# Fitting a minibinder to coactosin-like protein

The target is coactosin-like protein, a small actin-binding protein of animals. The binder is a 90-residue minibinder with two helices.

Target sequence: MPATVMDKESMREAYQDVRDDSSDTIWATFGYQENNLVHLSSGAEFDGFREQFNDDGRIFGFLRVTAGDELSKRSKFILITWVGENVSPLKRAKTGTDKALVKQVIQSIATEIMTSDLADIDLDFIMGEVKKAGGANYGTGVRD

Starting binder: RRFRRRRRRRRRRRRRRRRRRRRNFRQAVAEIVEDMVDNLQAVADLLQHVPRNGFNPEQLQDVLQYIIEVLQTQIQKIQRILLLFLRFRR

Modelled complex:
């Protein structure tokens, strides 16, 4: 397989659109067209985000959620790396290592999730992961 | 002695700055090493899923190309570590 090439310009535009609190867009997806990583789609509703993921897909998802109480809400951003269950071992490995390329464009995230289970693409679960990332035990790995 | 108190405060500030600089250096190196370990684990996981009869020639070419590219990024990470050591002054 040739080296992965990113369409950084289109990916940055989509990234910035999601990051913009005044935009209705709350998610964007990035994926492969042959060996190029490109922006695939964006949307304003979470259900549309879930529809982007399937058992054959390799998708990087960038999502905005609102965290906090009613008086101090803040936007939090999550990177989801989706590798479907039917994806070959080589493509699975390459998607995992290509995440480092994606993170050159997708920055300042609260946490990241790598999954093949649509049950993980759930607002309550994602909010739980955001809370864990903000807690005192975030980043200590070996402590529980 | 008043000069001893001022010299003590300056020494504490210099020690704190040196400790922070050393901590930042160790953290930057550790993050690169963790990335290297993750990448090599990805190669190991891939190789655990190889069929016993091996890959066909097209698959083998793709797997070898992937491994070569991962190893090349490890060389770049080692170069980044060396640059950190060169910039770290005592």
């Amino acid at each position: 397989m040739p080296a992965t090439v990113m369409d950084k310009e289109s990916m940055r535009e989509a990234y910035q659109d999601v990051r913009d609190d005044s935009s209705d867009t709350i998610w964007a997806t990035f994926g492969y067209q042959e060996n190029n990583l490109v922006h695939l789609s964006s949307g304003a509703e979470f259900d549309g985000f879930r529809e982007q993921f399937n058992d054959d897909g390799r998708i990087f998802g960038f999502l905005r959620v609102t965290a906090g109480d009613e008086l101090s809400k803040r936007s939090k951003f999550i990177l989801i790396t989706w590798v479907g269950e039917n994806v070959s071992p080589l493509k699975r490995a390459k998607t995992g290592t290509d995440k480092a390329l994606v993170k050159q464009v997708i920055q300042s995230i609260a946490t990241e999730i790598m999954t093949s289970d649509l049950a993980d693409i759930d607002l309550d679960f994602i909010m739980g992961e955001v809370k864990k990332a903000g807690g005192a035990n975030y980043g200590t790995g070996v402590r529980d | 002695r008043r000069f001893r108190r001022r010299r003590r405060r300056r020494r504490r500030r210099r020690r704190r700055r040196r400790r922070r600089r050393r901590r930042n250096f160790r953290q930057a190196v550790a993050e690169i090493v963790e990335d290297m370990v993750d990448n090599l684990q990805a190669v190991a996981d891939l190789l655990q899923h190889v069929p016993r009869n091996g890959f066909n020639p097209e698959q083998l070419q793709d797997v070898l190309q992937y491994i070569i590219e991962v190893l090349q990024t490890q060389i770049q990470k080692i170069q980044r570590i060396l640059l950190l050591f060169l910039r770290f002054r005592r």

The site centres on the target's helical stretch from P89 to Q104, together with strand residues E112 and M114 and the N-terminal loop, M1 to T4. Nothing here has been assayed: all structures and effects on binding are a model's predictions. Mutations are always in the binder, and each trial is compared with the current lead, the best design so far.

## Trial 1

Problem: Binder Y66, on helix 2, lies against target L90, A93, K94 and T97, hydrogen bonding to T97 and the A93 backbone. Is Y66→F a predicted improvement over the starting design?

Solution: Yes, and it becomes the current lead. F66 keeps those neighbours without the hydrogen bonds. The pose shifts, and binder D35 and D38 gain salt bridges to target K103 and K99, respectively. Removing the hydroxyl may let the ring settle better on this largely nonpolar patch.

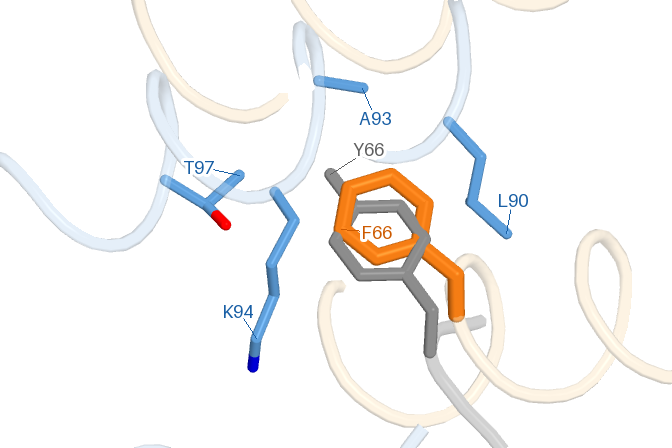
Y66→F beside target L90, A93, K94 and T97, with the old side chain gray, the new one orange and target residues blue. Each close-up shows one of several predicted models, with close polar atoms joined by dashes; the text counts only contacts that most of the models share.

## Trial 2

Problem: Binder N39, on helix 1, touches target T97, while binder D62 grazes target L90 and F66 covers its patch. What are N39→D, D62→Y and F66→L predicted to do to the interaction?

Solution: They loosen it greatly, leaving no reliable pose. Losing the aromatic ring is a plausible cause, but the other mutations could contribute.

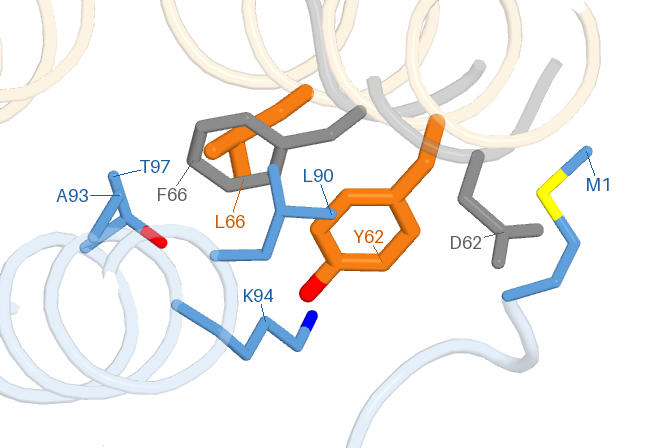
F66→L and D62→Y with target M1, L90, A93, K94 and T97.

## Trial 3

Problem: Binder E31 has no steady contact, Q65 brushes target M1, and F66 occupies its patch. Should E31→Y, Q65→I and F66→E be expected to gain binding?

Solution: No, predicted binding falls sharply, and the binder cannot be placed with confidence. A carboxylate probably pays heavily for shedding water here, even with target K94 nearby.

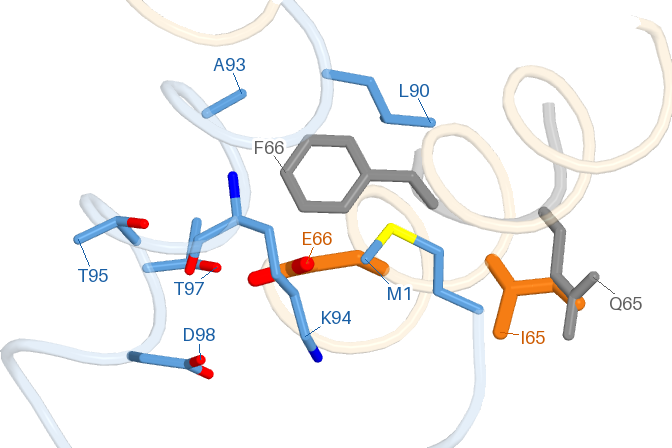
F66→E and Q65→I, laid onto the earlier pose, near target M1, L90, A93, K94 and T97.

## Trial 4

Problem: The same binder residues change, and only F66 among them has substantial contacts. Do E31→W, Q65→M and F66→D compromise predicted binding?

Solution: Yes, severely, with no dependable pose. Aspartate is short and charged, so it likely cannot replace the ring's packing, though its effect is not isolated.

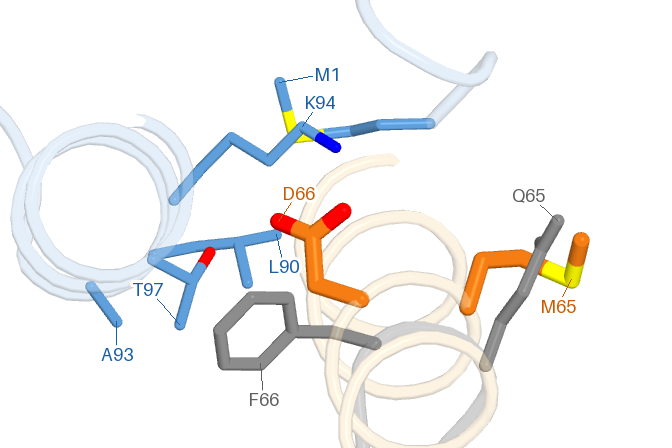
F66→D and Q65→M, laid onto the earlier pose, near target M1, L90, A93, K94 and T97.

## Trial 5

Problem: On binder helix 1, A42 touches target A93, and L46 rests on target P89, L90 and A93, overlapping the patch under F66. Do A42→L, L46→V and F66→M help or hurt?

Solution: They hurt predicted binding badly, and no clear pose emerges. All three side chains remain nonpolar, which suggests that shape matters as well as hydrophobicity.

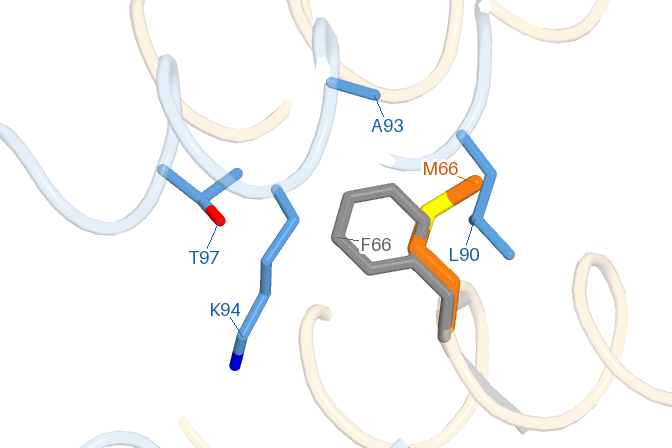
F66→M, laid onto the earlier pose, with target L90, A93, K94 and T97.

## Trial 6

Problem: Binder D38 pairs with target K99, L46 rests on target P89, L90 and A93, and K77 on helix 2 skims target A100. Do D38→Y, L46→M and K77→F impair binding?

Solution: No, predicted binding is left intact, and the current lead stays. M46 keeps leucine's neighbours, Y38 meets target G96, and F77 finds no lasting partner. The pose shifts and binder E69 pairs with target K94, perhaps offsetting the lost salt bridge.

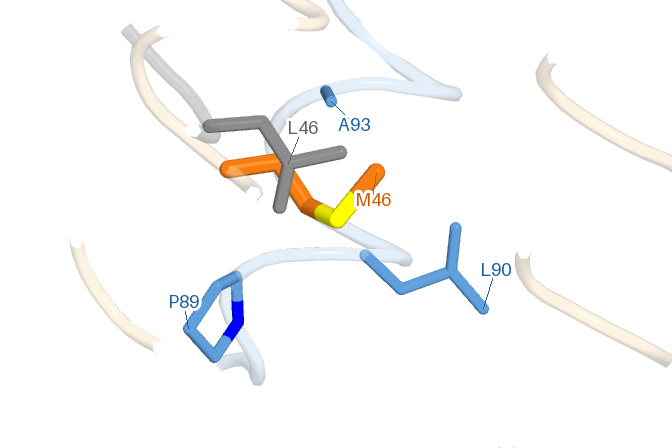
L46→M against target P89, L90 and A93.

## Trial 7

Problem: Binder N39 touches target T97, while V37 and Q74 make no steady contact. Is the V37→R, N39→A, Q74→L variant an improvement over the current lead?

Solution: No, it is predicted to be on par and is not kept. A39 only grazes T97, and R37 and L74 remain unengaged. In a shifted pose, binder E34 replaces D35 as the partner of target K103. The asparagine appears dispensable.

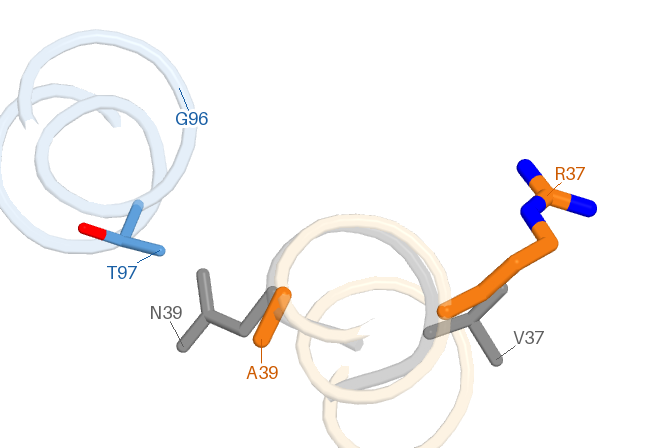
N39→A and V37→R with target G96 and T97.

## Trial 8

Problem: Binder D62, on helix 2, only just reaches target L90. What does D62→S do to the interaction?

Solution: Nothing notable; the modelled interaction holds and the current lead is unchanged. Serine makes the same glancing contact, so the charge seems to matter little here.

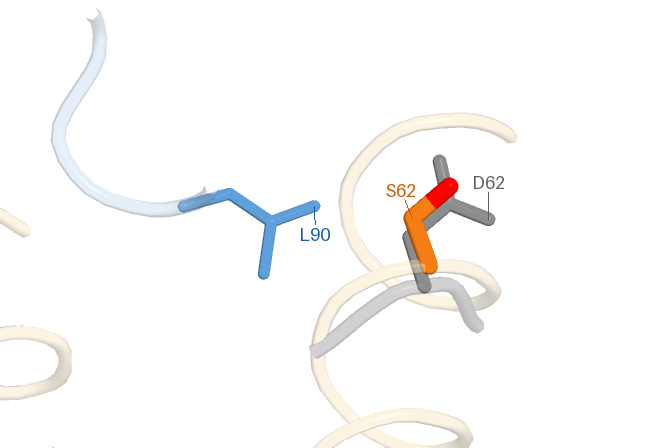
D62→S beside target L90.

## Trial 9

Problem: Binder A42 touches target A93, E69 brushes target M1 and K94, and binder R89 has no steady contact. Should A42→F, E69→Q and R89→L be considered a gain-of-binding combination?

Solution: Yes, the predicted gain is large, and all three enter the current lead. F42 spans target A93, G96, T97 and M114, while Q69 hydrogen bonds to target K94 and the M1 backbone. Binder L89 stays unengaged, V63 gains contact with target L90, and D38 loses its salt bridge. The ring probably fills space left by the target's small alanine and glycine, though the new amide may share the credit.

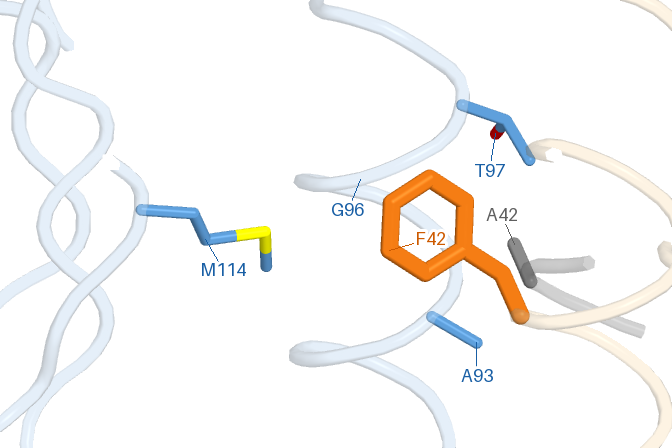
A42→F with target A93, G96, T97 and M114.

## Trial 10

Problem: Binder R23 forms a salt bridge with target D144, and the F42 and F66 rings both meet target A93 and T97. Do R23→E, F42→M and F66→H compromise binding?

Solution: Yes, predicted binding suffers greatly, and no trustworthy pose remains. Reversing a paired charge and replacing both phenyl rings could each be costly.

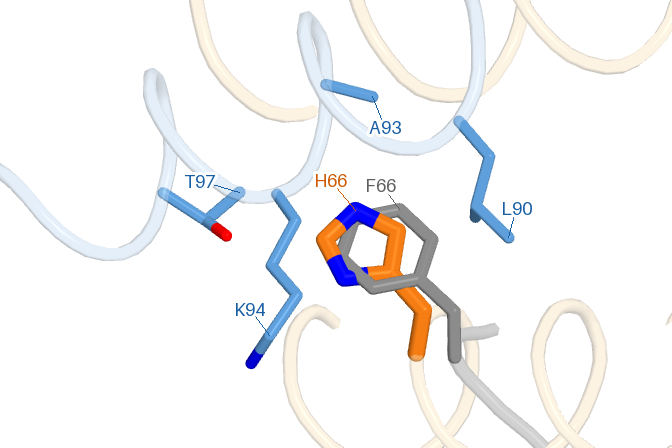
F66→H with target L90, A93, K94 and T97.

## Trial 11

Problem: Binder F42 covers target A93, G96, T97 and M114. Does F42→S help or hurt?

Solution: It hurts predicted binding. Serine reaches only A93, and the return of binder D38's salt bridge to target K99 does not compensate. This single mutation suggests that the ring's broad packing is valuable.

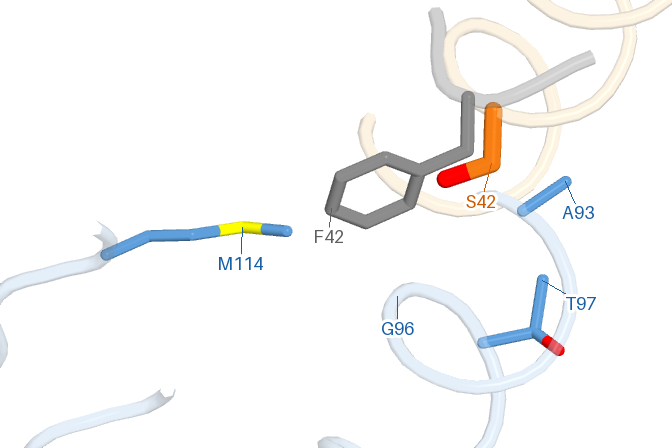
F42→S with target A93, G96, T97 and M114.

## Trial 12

Problem: Binder N39 touches target T97, Q41 has no steady partner, and F42 stretches from target A93 to M114. Do N39→A, Q41→I and F42→S impair binding?

Solution: No, predicted binding is about the same, and the current lead stays. S42 again reaches only A93, A39 grazes T97, and I41 is unengaged. Binder D35 now touches target A100, and D38 pairs with target K99. The companion mutations apparently offset the lost ring, but these contacts do not clearly explain how.

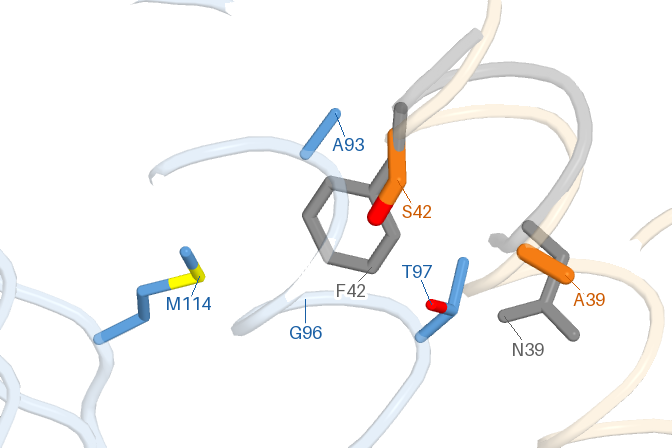
F42→S and N39→A with target A93, G96, T97 and M114.

## Trial 13

Problem: Binder L46 rests on target P89, L90 and A93, Q65 hydrogen bonds to the target's M1 backbone, and K77 has no steady contact. Do L46→I, Q65→D and K77→L improve on the current lead?

Solution: Yes, this is a predicted improvement, and all three are carried forward. I46 keeps the same neighbours, D65 keeps the bond and also lies against M1, and L77 reaches target A100. Binder Q69 trades its M1 bond for bonds to target T4, V63 eases off target L90, and D35 sits near the like-charged target E112. Added packing at the edges may explain the gain, but no mutation is isolated.

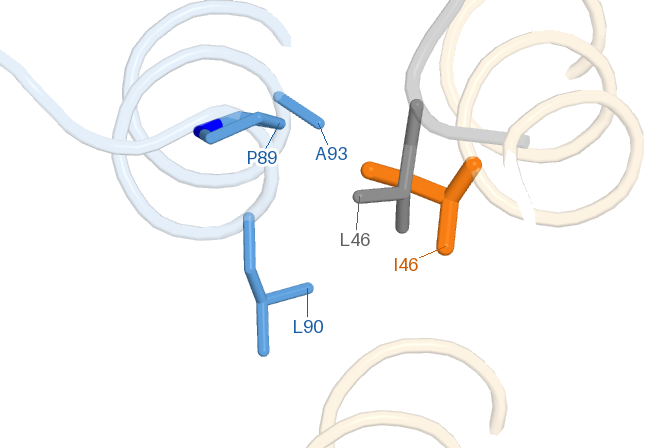
L46→I against target P89, L90 and A93.

## Trial 14

Problem: Binder D35 pairs with target K103 near E112, D38 grazes target K99, and N39 touches target T97. What do D35→E, D38→E and N39→H do to the interaction?

Solution: They are predicted to loosen it. E35 touches target A100 instead of pairing with K103, E38 pairs with K99, and H39 stays on T97. Binder Q69 loses its bonds to target T4 and D98 while regaining the M1 backbone. The lost polar contacts may outweigh the new ones.

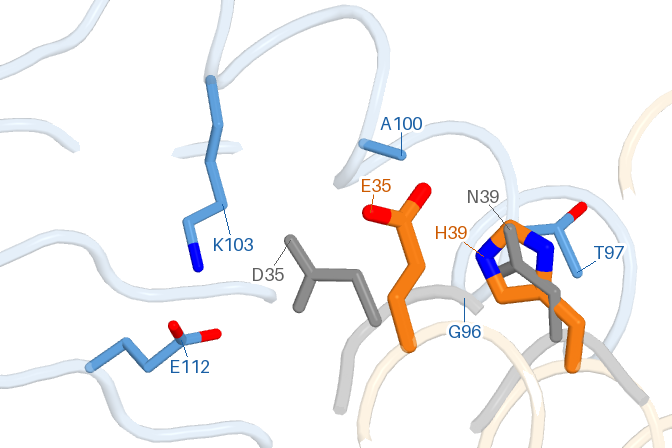
N39→H and D35→E with target G96, T97, A100, K103 and E112.

## Trial 15

Problem: Binder V63 skims target L90, F66 covers its patch, and Q69 touches target A3 while hydrogen bonding to T4, K94 and D98. Should V63→R, F66→H and Q69→R be considered a gain-of-binding combination?

Solution: No, the predicted loss is large, with no credible pose. Histidine makes the central ring more polar, and the arginines may crowd the site or repel target K94.

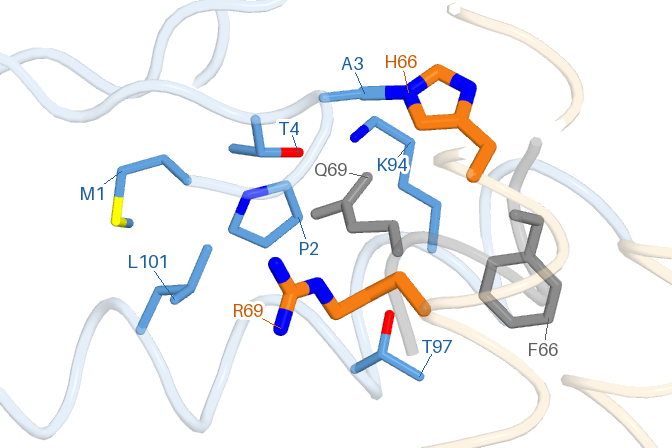
Q69→R and F66→H with target M1 to T4, K94, T97 and L101.

## Trial 16

Problem: Binder F42 and F66 share target A93 and T97, and Q69 bonds to target T4, K94 and D98. Do F42→H, F66→L and Q69→M compromise binding?

Solution: Yes, predicted binding drops steeply, and the binder's placement is uncertain. Methionine cannot reproduce the amide's hydrogen bonds, and changing both rings probably weakens the central packing.

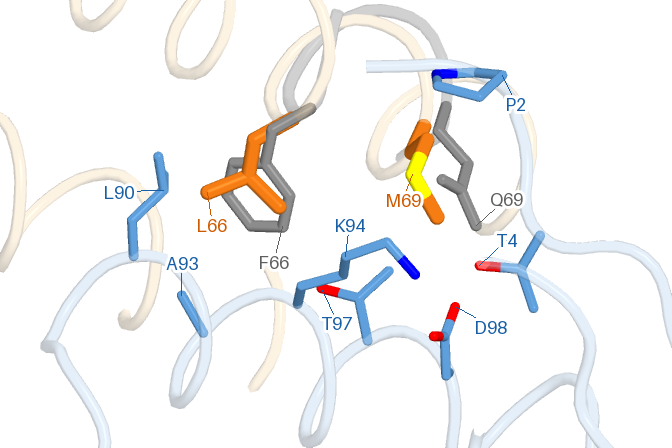
Q69→M and F66→L with target T4, L90, A93, K94, T97 and D98.

## What the target wants

The best design comes from trial 13 and is predicted to bind far better than the start, with a confidently modelled interface. It carries A42→F, L46→I, Q65→D, Y66→F, E69→Q, K77→L and R89→L.

Final binder: RRFRRRRRRRRRRRRRRRRRRRRNFRQAVAEIVEDMVDNLQFVADILQHVPRNGFNPEQLQDVLDFIIQVLQTQIQLIQRILLLFLRFLR

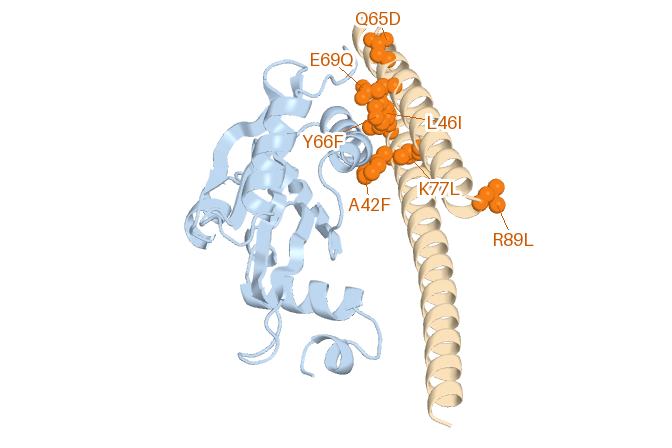
The final complex, with the target pale blue, the binder pale orange and side chains that differ from the start as orange spheres.

The predictions favor a nonpolar core around target A93 and T97. At binder position 66, phenylalanine beats tyrosine. At 42, phenylalanine reaches target G96 and M114 and beats serine, although nearby mutations can offset that difference. Position 46 suits a hydrophobic side chain against target P89 and L90, with leucine, methionine and isoleucine all accommodated.

Around this core, the favored binder has Q69 hydrogen bonding to target T4, K94 and D98, D65 against target M1, D35 paired with target K103, and L77 on target A100. None of these is tested alone. Binder position 62 tolerates serine, and 39 appears to tolerate alanine.

The predictions argue most strongly against charged, aliphatic or histidine replacements for binder F66: every such variant fares far worse, although each carries other mutations too. They also discourage enlarging binder positions 35, 38 and 39 together, and suggest preserving the hydrogen bonds of Q69.